# Mutating a nanobody against a Sulfolobaceae Clan AA aspartic protease

The binding site on this Clan AA aspartic protease from Sulfolobaceae poses a mixed chemical problem. Hydrophobic strand residues lie between acidic loops and a helix bearing positive charges, so a binder must cover a greasy surface while accommodating both kinds of charge.

Target sequence: MNLDLEVEGVTVKFKIDSGFDGECLVSYDIFRSLPGEELEGPPVRLSDGNMYATMMKMVKIKFLGKEIYAICIANSFINKNLIGEKLLERLQIILDYKNLQVKDP

Starting nanobody: QVQLVESGGGSVQAGGSLRLSCAASGSVSSIRWIGWFRQAPGKEREGVAALEVAYDKAYYANSVKGRFTVSLDNAKNTVYLQMNSLKPEDTALYYCAADTIDLSGGGSLVVFDYWGQGTQVTVSA

Backbone model:
């Protein structure tokens, strides 16, 4: 399943991967194009079982008119856009909370 | 529920130092990450440092690495940002923000939901 999210004003098509333990992985090419400063990131385990060193950016993500700040990571040898199912759950919780404030008549 | 209050901002000449504080209250044991963000005039807010609280492990943007240090005082529930060798381009409104376990159910998601009010840092040439 794919999902488009706006990351720092850039629309990114993510594949949802239940085996991915991180919340937001972007391809290195997209990562380099994103605004914001690069930080050394924590290592991540991908679904192949291997640990990868990462770079990270603390980025603004927009979805359905709502904004959050989150960590997205990258590795120079990984050309994938992956989102973990837990980030989707977090976005849904945030969206439901904000919708309840609007829709609670 | 976590509340964050920044302090320690001010004006300093280039080459000087400031220490910012991020005092946390409320459900402080739920905090997983603290992020330091800054917003310069006319620019978007950007992250410059982060602390993974459980491991006391700090991460830095390249532009501040070696000049800025994040530390944690568990007794005071306070995270510090020590800023040395300050430059005019460090001038910004600085925010701390927290990621907590209470929204993720124990997952690895890092989302900064709780924010302080910001403290101004001005570095003159």
């Amino acid at each position: 399943m794919n999902l488009d999210l706006e990351v720092e004003g850039v629309t990114v098509k993510f594949k949802i991967d239940s085996g991915f333990d991180g919340e937001c992985l972007v391809s290195y090419d997209i990562f380099r194009s994103l605004p914001g400063e690069e930080l050394e990131g924590p290592p991540v385990r991908l679904s192949d079982g291997n640990m990868y060193a990462t770079m990270m950016k603390m980025v603004k993500i927009k979805f359905l008119g709502k904004e959050i700040y989150a960590i997205c990571i990258a590795n120079s040898f990984i050309n994938k856009n992956l989102i973990g199912e837990k980030l989707l759950e977090r976005l849904q919780i945030i969206l439901d909370y904000k919708n309840l404030q609007v829709k609670d008549p | 529920q976590v509340q964050l209050v920044e302090s320690g901002g001010g004006s300093v000449q280039a080459g000087g130092s400031l220490r910012l504080s991020c005092a946390a209250s409320g459900s402080v044991s739920s905090i997983r990450w603290i992020g330091w963000f800054r917003q310069a005039p006319g620019k978007e807010r950007e992250g410059v440092a982060a602390l993974e609280v459980a491991y006391d492990k700090a991460y830095y943007a390249n532009s501040v690495k070696g000049r800025f240090t994040v530390s944690l005082d568990n007794a005071k529930n306070t995270v510090y940002l020590q800023m040395n060798s300050l430059k005019p381009e460090d001038t910004a409104l600085y925010y701390c923000a927290a990621d907590t376990i209470d929204l993720s159910g124990g997952g690895s998601l890092v989302v900064f939901d709780y924010w302080g009010q910001g403290t101004q840092v001005t570095v003159s040439a």

Numbering runs sequentially along each chain rather than following an antibody scheme. All structures are computed, and every verdict on binding comes from prediction, not measurement.

Initially, nanobody F37, R45, F112 and W115 gather around target Y69, while CDR3 reaches toward target D21, E23 and R90. Each mutant is compared with the baseline, the best design so far. All mutations are in the nanobody.

## F112Y

F112Y, in CDR3, is predicted to be deleterious. The phenylalanine lies against target M58, Y69 and I71. Tyrosine keeps the backbone hydrogen bond with Y69, but of those packing partners it retains only M58. The added hydroxyl probably suits this hydrophobic patch poorly.

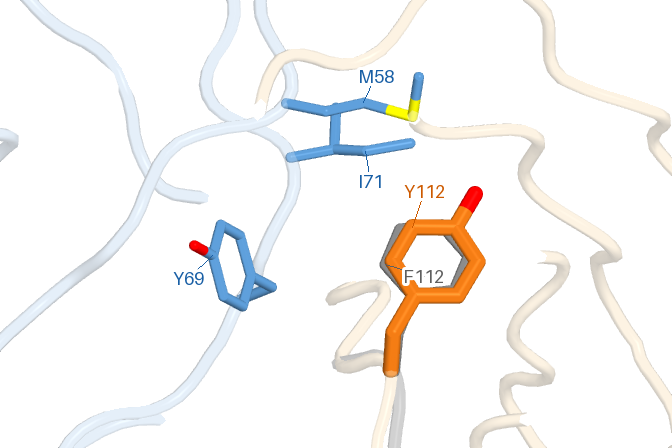
F112Y beside target M58, Y69 and I71, with the old side chain gray, the new one orange and target residues blue. Dashes in these pictures mark polar contacts in a single prediction; the description keeps to bonds found in a majority of the models.

## Y59T

The CDR2 mutation Y59T is predicted to be beneficial. Tyrosine rests on target G41, P42 and M56, whereas threonine meets L39 and hydrogen-bonds to the E40 backbone. The backbones of nanobody N62 and S63 gain hydrogen bonds to target E37, although nanobody K65 loses its salt bridge with E40. A small polar side chain may let this face settle closer to the acidic loop. T59 joins the baseline.

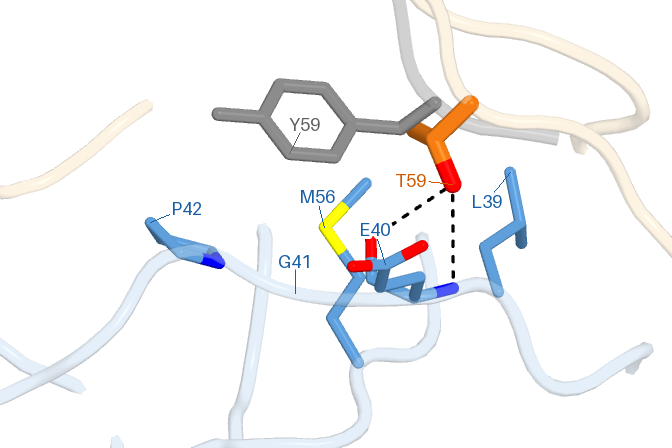
Y59T with target L39, E40, G41, P42 and M56.

## L103Q

For L103Q in CDR3, the predicted effect is neutral. Leucine touches target R90 and hydrogen-bonds to it through the backbone, while glutamine only grazes it. Those contacts appear dispensable, and the baseline keeps leucine.

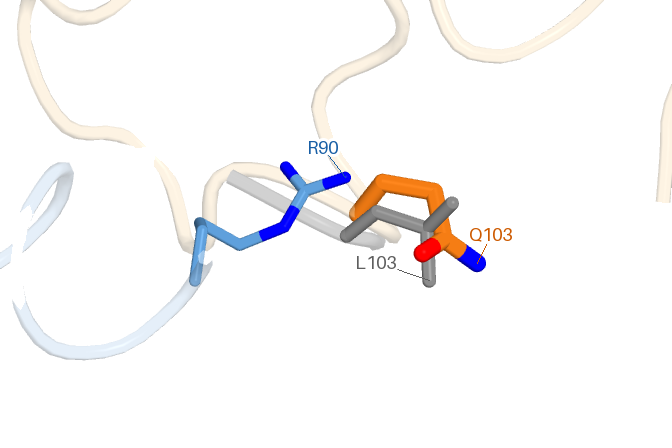
L103Q near target R90.

## L109I

L109I, also in CDR3, is predicted to be neutral. Isoleucine preserves leucine's contacts with target E23 and L87 but loses G22. Moving the branch point without changing size seems to matter little, and the mutation is not kept.

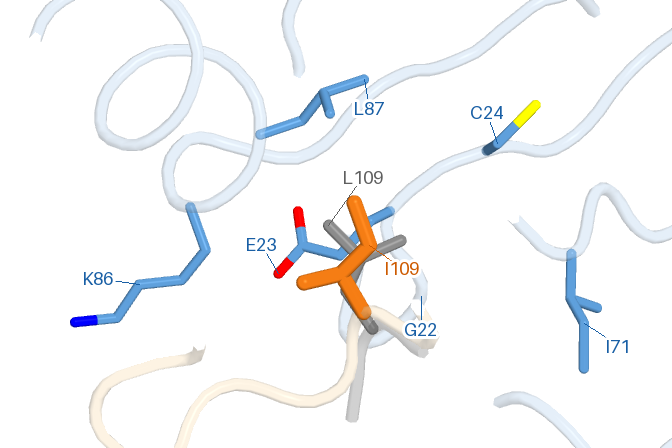
L109I among target G22, E23, C24, I71, K86 and L87.

## S104L

The prediction for S104L is also neutral. This CDR3 serine skims target K86 and R90, and leucine leans on E89 instead. A hydrophobic group presumably gains little on such a charged surface, so serine stays.

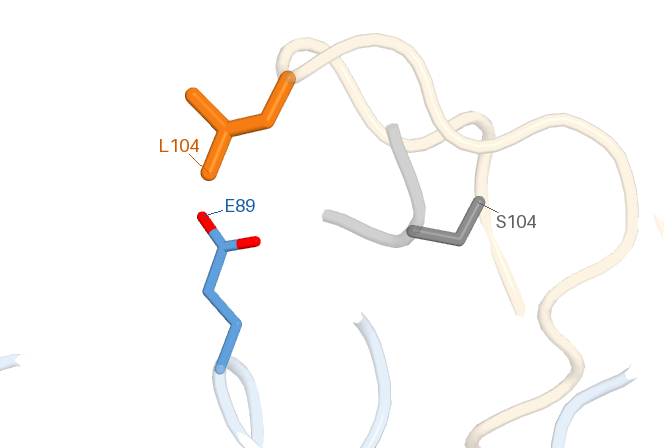
S104L and target E89, with the old binder overlaid on the new pose.

## A50Y

A50Y, in CDR2, is predicted to be strongly deleterious. Both side chains contact target M58, but with tyrosine the nanobody shifts position. Its E44 loses the salt bridge to target K60, its R45 leaves target Y69, and its T59 loses the bond to the E40 backbone. The ring is probably too large for the space over M58, and alanine is retained.

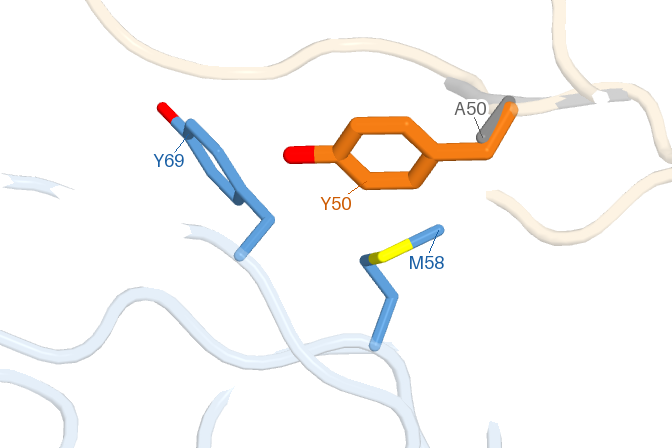
A50Y with target M58 and Y69, the old binder superposed on the new pose.

## G107N

Back in CDR3, G107N is predicted to be neutral. Glycine brushes target K86, whereas asparagine sits against D21, and neighboring nanobody S108 loses its hydrogen bond to the D21 backbone. Gain and loss may cancel. The baseline is unchanged.

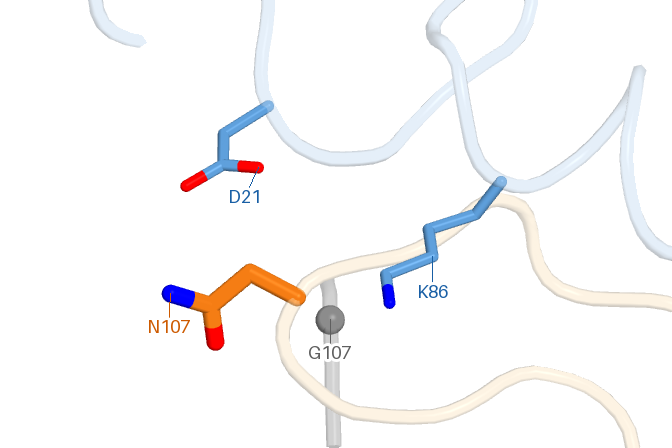
G107N with target D21 and K86.

## L109A

A beneficial effect is predicted for L109A. Alanine gives up leucine's contacts with target E23 and L87, keeps G22, and forms a hydrogen bond between its own backbone and that of D21. Nanobody S108 gains a similar bond. Since the equally bulky isoleucine changes little, the likely explanation is that a smaller side chain lets the two backbones approach. The baseline now carries T59 and A109.

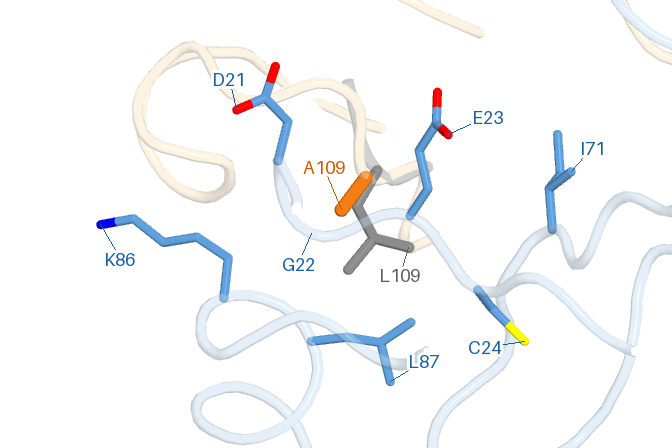
L109A among target D21, G22, E23, C24, I71, K86 and L87.

## S108T

S108T, one step earlier in CDR3, is predicted to be neutral. Serine hydrogen-bonds to target E23 and reaches the D21 backbone through both its side chain and its main chain. Threonine retains only the side-chain bond to D21, suggesting that the full network is not essential. Serine remains.

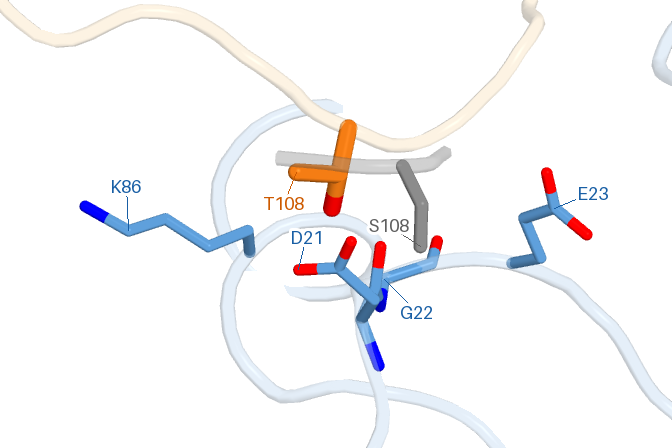
S108T with target D21, G22, E23 and K86.

## G105E

Introducing a negative charge into CDR3 with G105E is predicted to be neutral. Glycine has no lasting contact with the target, and glutamate only grazes target K86. With no salt bridge formed, the charge probably contributes little, and it is not adopted.

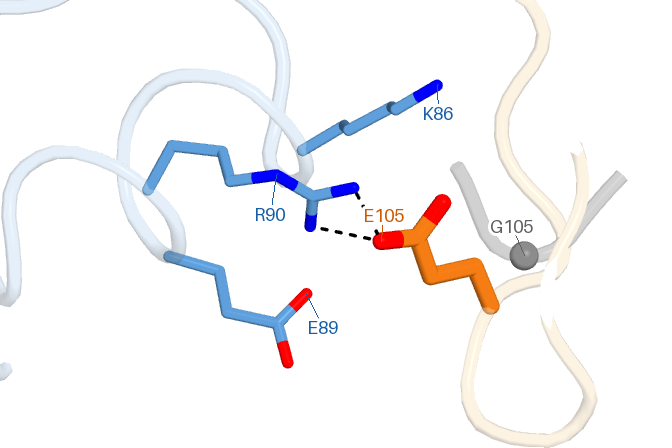
G105E near target K86, E89 and R90.

## S108R

S108R is likewise predicted to be neutral. Arginine keeps the main-chain bond with target D21 and exchanges serine's side-chain hydrogen bonds for a salt bridge with E23. The charges are complementary, but desolvating and ordering a long side chain may offset the gain. The baseline stands.

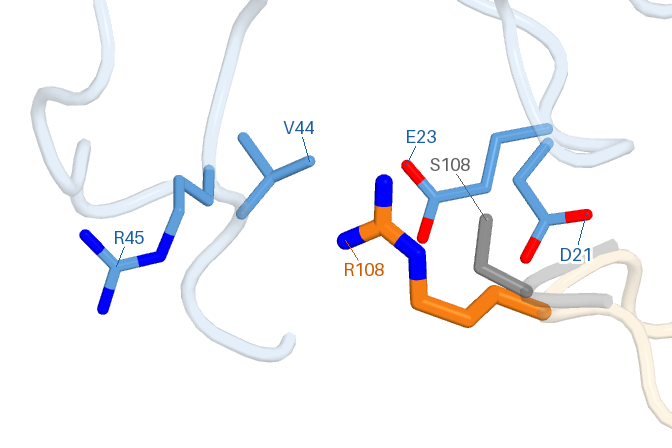
S108R with the target's D21, E23, V44 and R45.

## S108K

With S108K, the prediction is again neutral. Lysine replaces serine's hydrogen bonds with a salt bridge to target D21. This position seems to accept several polar arrangements about equally, so S108 stays.

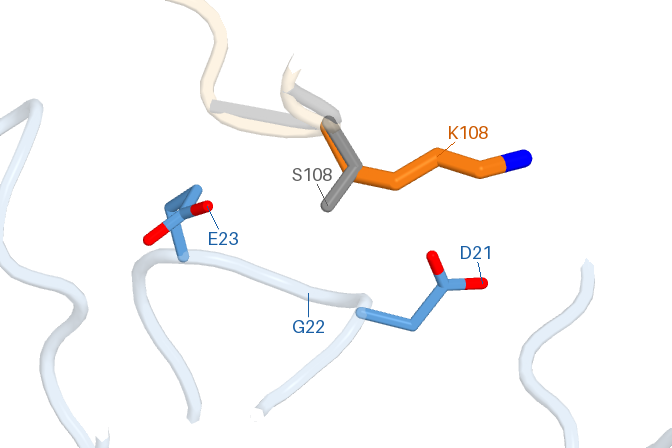
S108K beside target D21, G22 and E23.

## G107L

G107L is predicted to be strongly deleterious and is discarded. In this baseline, glycine lies at the fringe of target D21. Leucine instead presses against K86, and nanobody S108 loses its main-chain bond with D21. That bond also disappears in the neutral S108T mutant, so the contacts alone do not explain the drop. Asparagine is tolerated here in an earlier baseline, so hydrophobic bulk may be the problem, or the loop may have less room with A109.

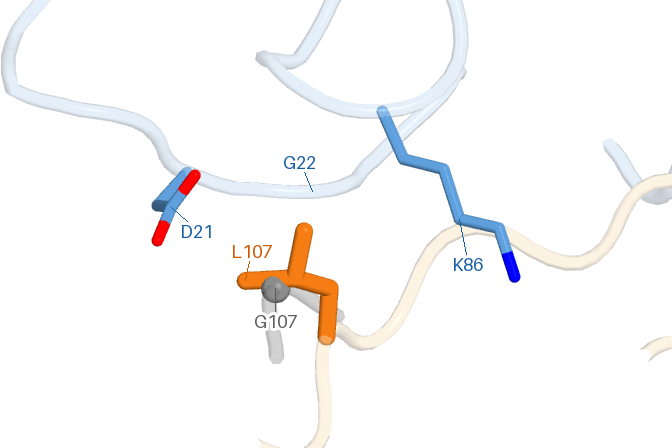
G107L with target D21, G22 and K86.

## L103N

The mutation L103N is predicted to be neutral. The backbone hydrogen bond to target R90 disappears, and asparagine makes no persistent contact in its place. As with glutamine, this suggests that position 103 contributes little. Leucine is retained.

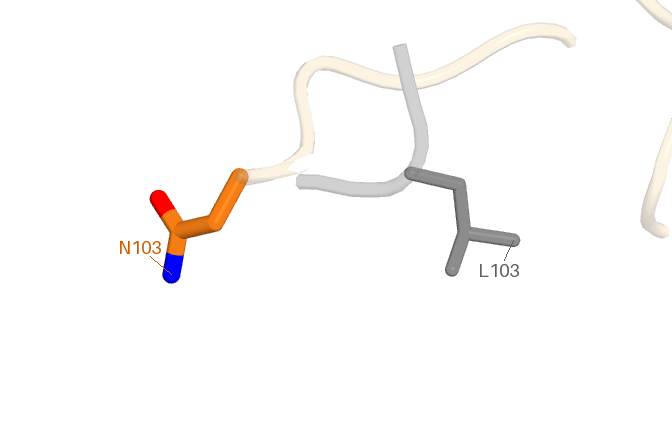
L103N, with the old binder overlaid on the new pose and no target residue near enough to draw.

## V111G

V111G, in CDR3, is predicted to be beneficial. Valine lies against target I68 and R90, while glycine only skims E23, I68 and Y69. The surrounding contacts reorganize: nanobody R32 gains a salt bridge with target E23, and nanobody D102 gains one with target K86.

There are costs, as nanobody S108 loses its bonds to target D21, V110 loses its backbone pairing with target I71, and D99 comes near the similarly charged target E23. Glycine's flexibility plausibly lets the loop find a better overall fit. G111 joins T59 and A109 in the baseline.

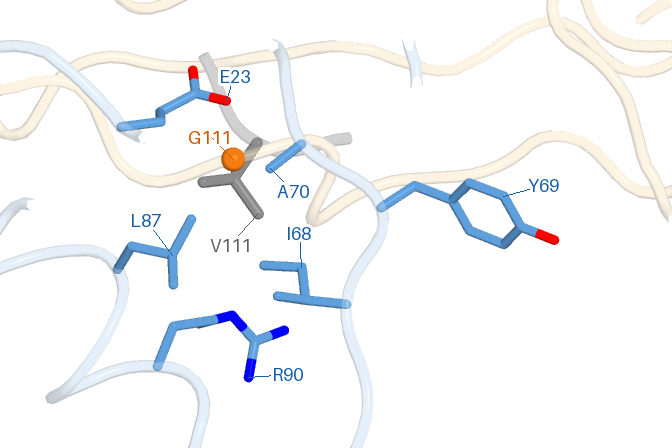
V111G among target E23, I68, Y69, A70, L87 and R90.

## F112R

The predicted effect of F112R is strongly deleterious. Phenylalanine covers target M58, Y69, A70 and I71 and pairs with the Y69 backbone. With arginine, no reliable binding geometry emerges, so its contacts cannot be described. Together with the tyrosine result, this suggests that the patch needs a nonpolar partner. F112 stays.

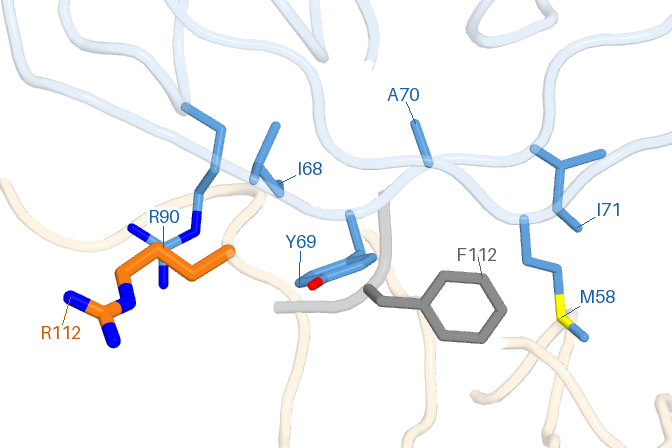
F112R overlaid on the earlier design's pose, with target M58, I68, Y69, A70, I71 and R90.

## R32K

In CDR1, R32K is predicted to be neutral. Arginine forms a salt bridge with target E23, whereas lysine finds no stable partner. That bridge is therefore unlikely to explain the V111G gain by itself. The baseline keeps arginine.

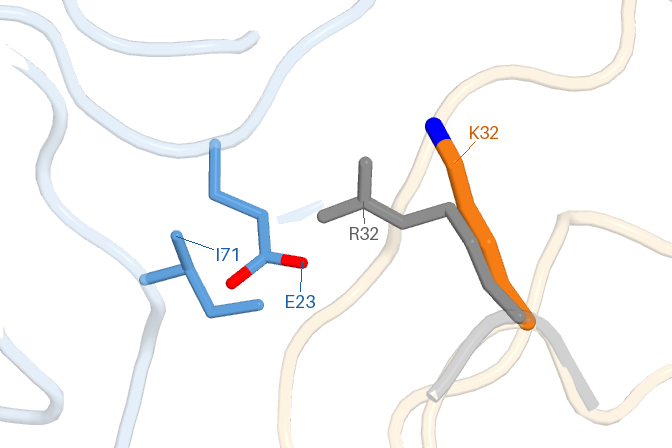
R32K near target E23 and I71.

## Y59T, L109A and V111G together

The best design combines Y59T, L109A and V111G. It is predicted to bind far better than the starting nanobody, and its interface is modelled with confidence.

Final nanobody: QVQLVESGGGSVQAGGSLRLSCAASGSVSSIRWIGWFRQAPGKEREGVAALEVAYDKATYANSVKGRFTVSLDNAKNTVYLQMNSLKPEDTALYYCAADTIDLSGGGSAVGFDYWGQGTQVTVSA

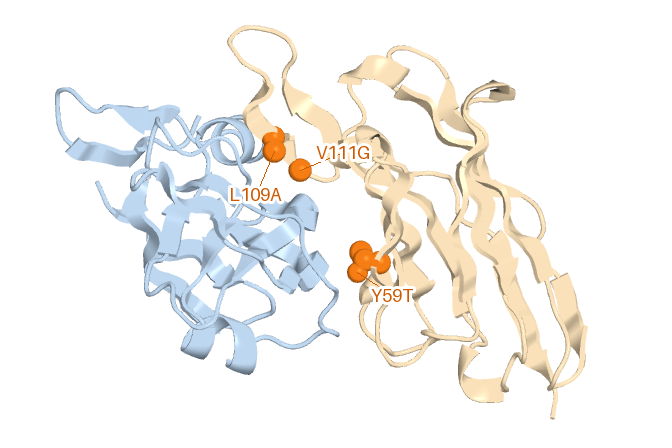
The final complex, with the target pale blue, the nanobody pale orange and side chains that differ from the start as orange spheres.

## What this target wants from a binder

The predictions favor a hydrophobic center over target M58, Y69 and I71, with phenylalanine at nanobody position 112 and a small residue, alanine, at 50. Nanobody W33, F37, R45 and W115 surround this center in the model, though none is tested by mutation.

Around it, the predictions favor smaller side chains at particular positions: threonine at 59 to reach the target E40 backbone, alanine at 109 to allow backbone pairing with target D21, and glycine at 111, apparently to let CDR3 rearrange. In the final model, nanobody D102 and D113 pair with target K86 and R90, and nanobody E44 with target K60.

Nanobody positions 32, 103, 104, 105 and 108 tolerate the substitutions tried, and salt bridges introduced at 108 bring no predicted gain. The changes to avoid, by these predictions, are a hydroxyl or positive charge at 112, a bulky ring at 50 and leucine at 107.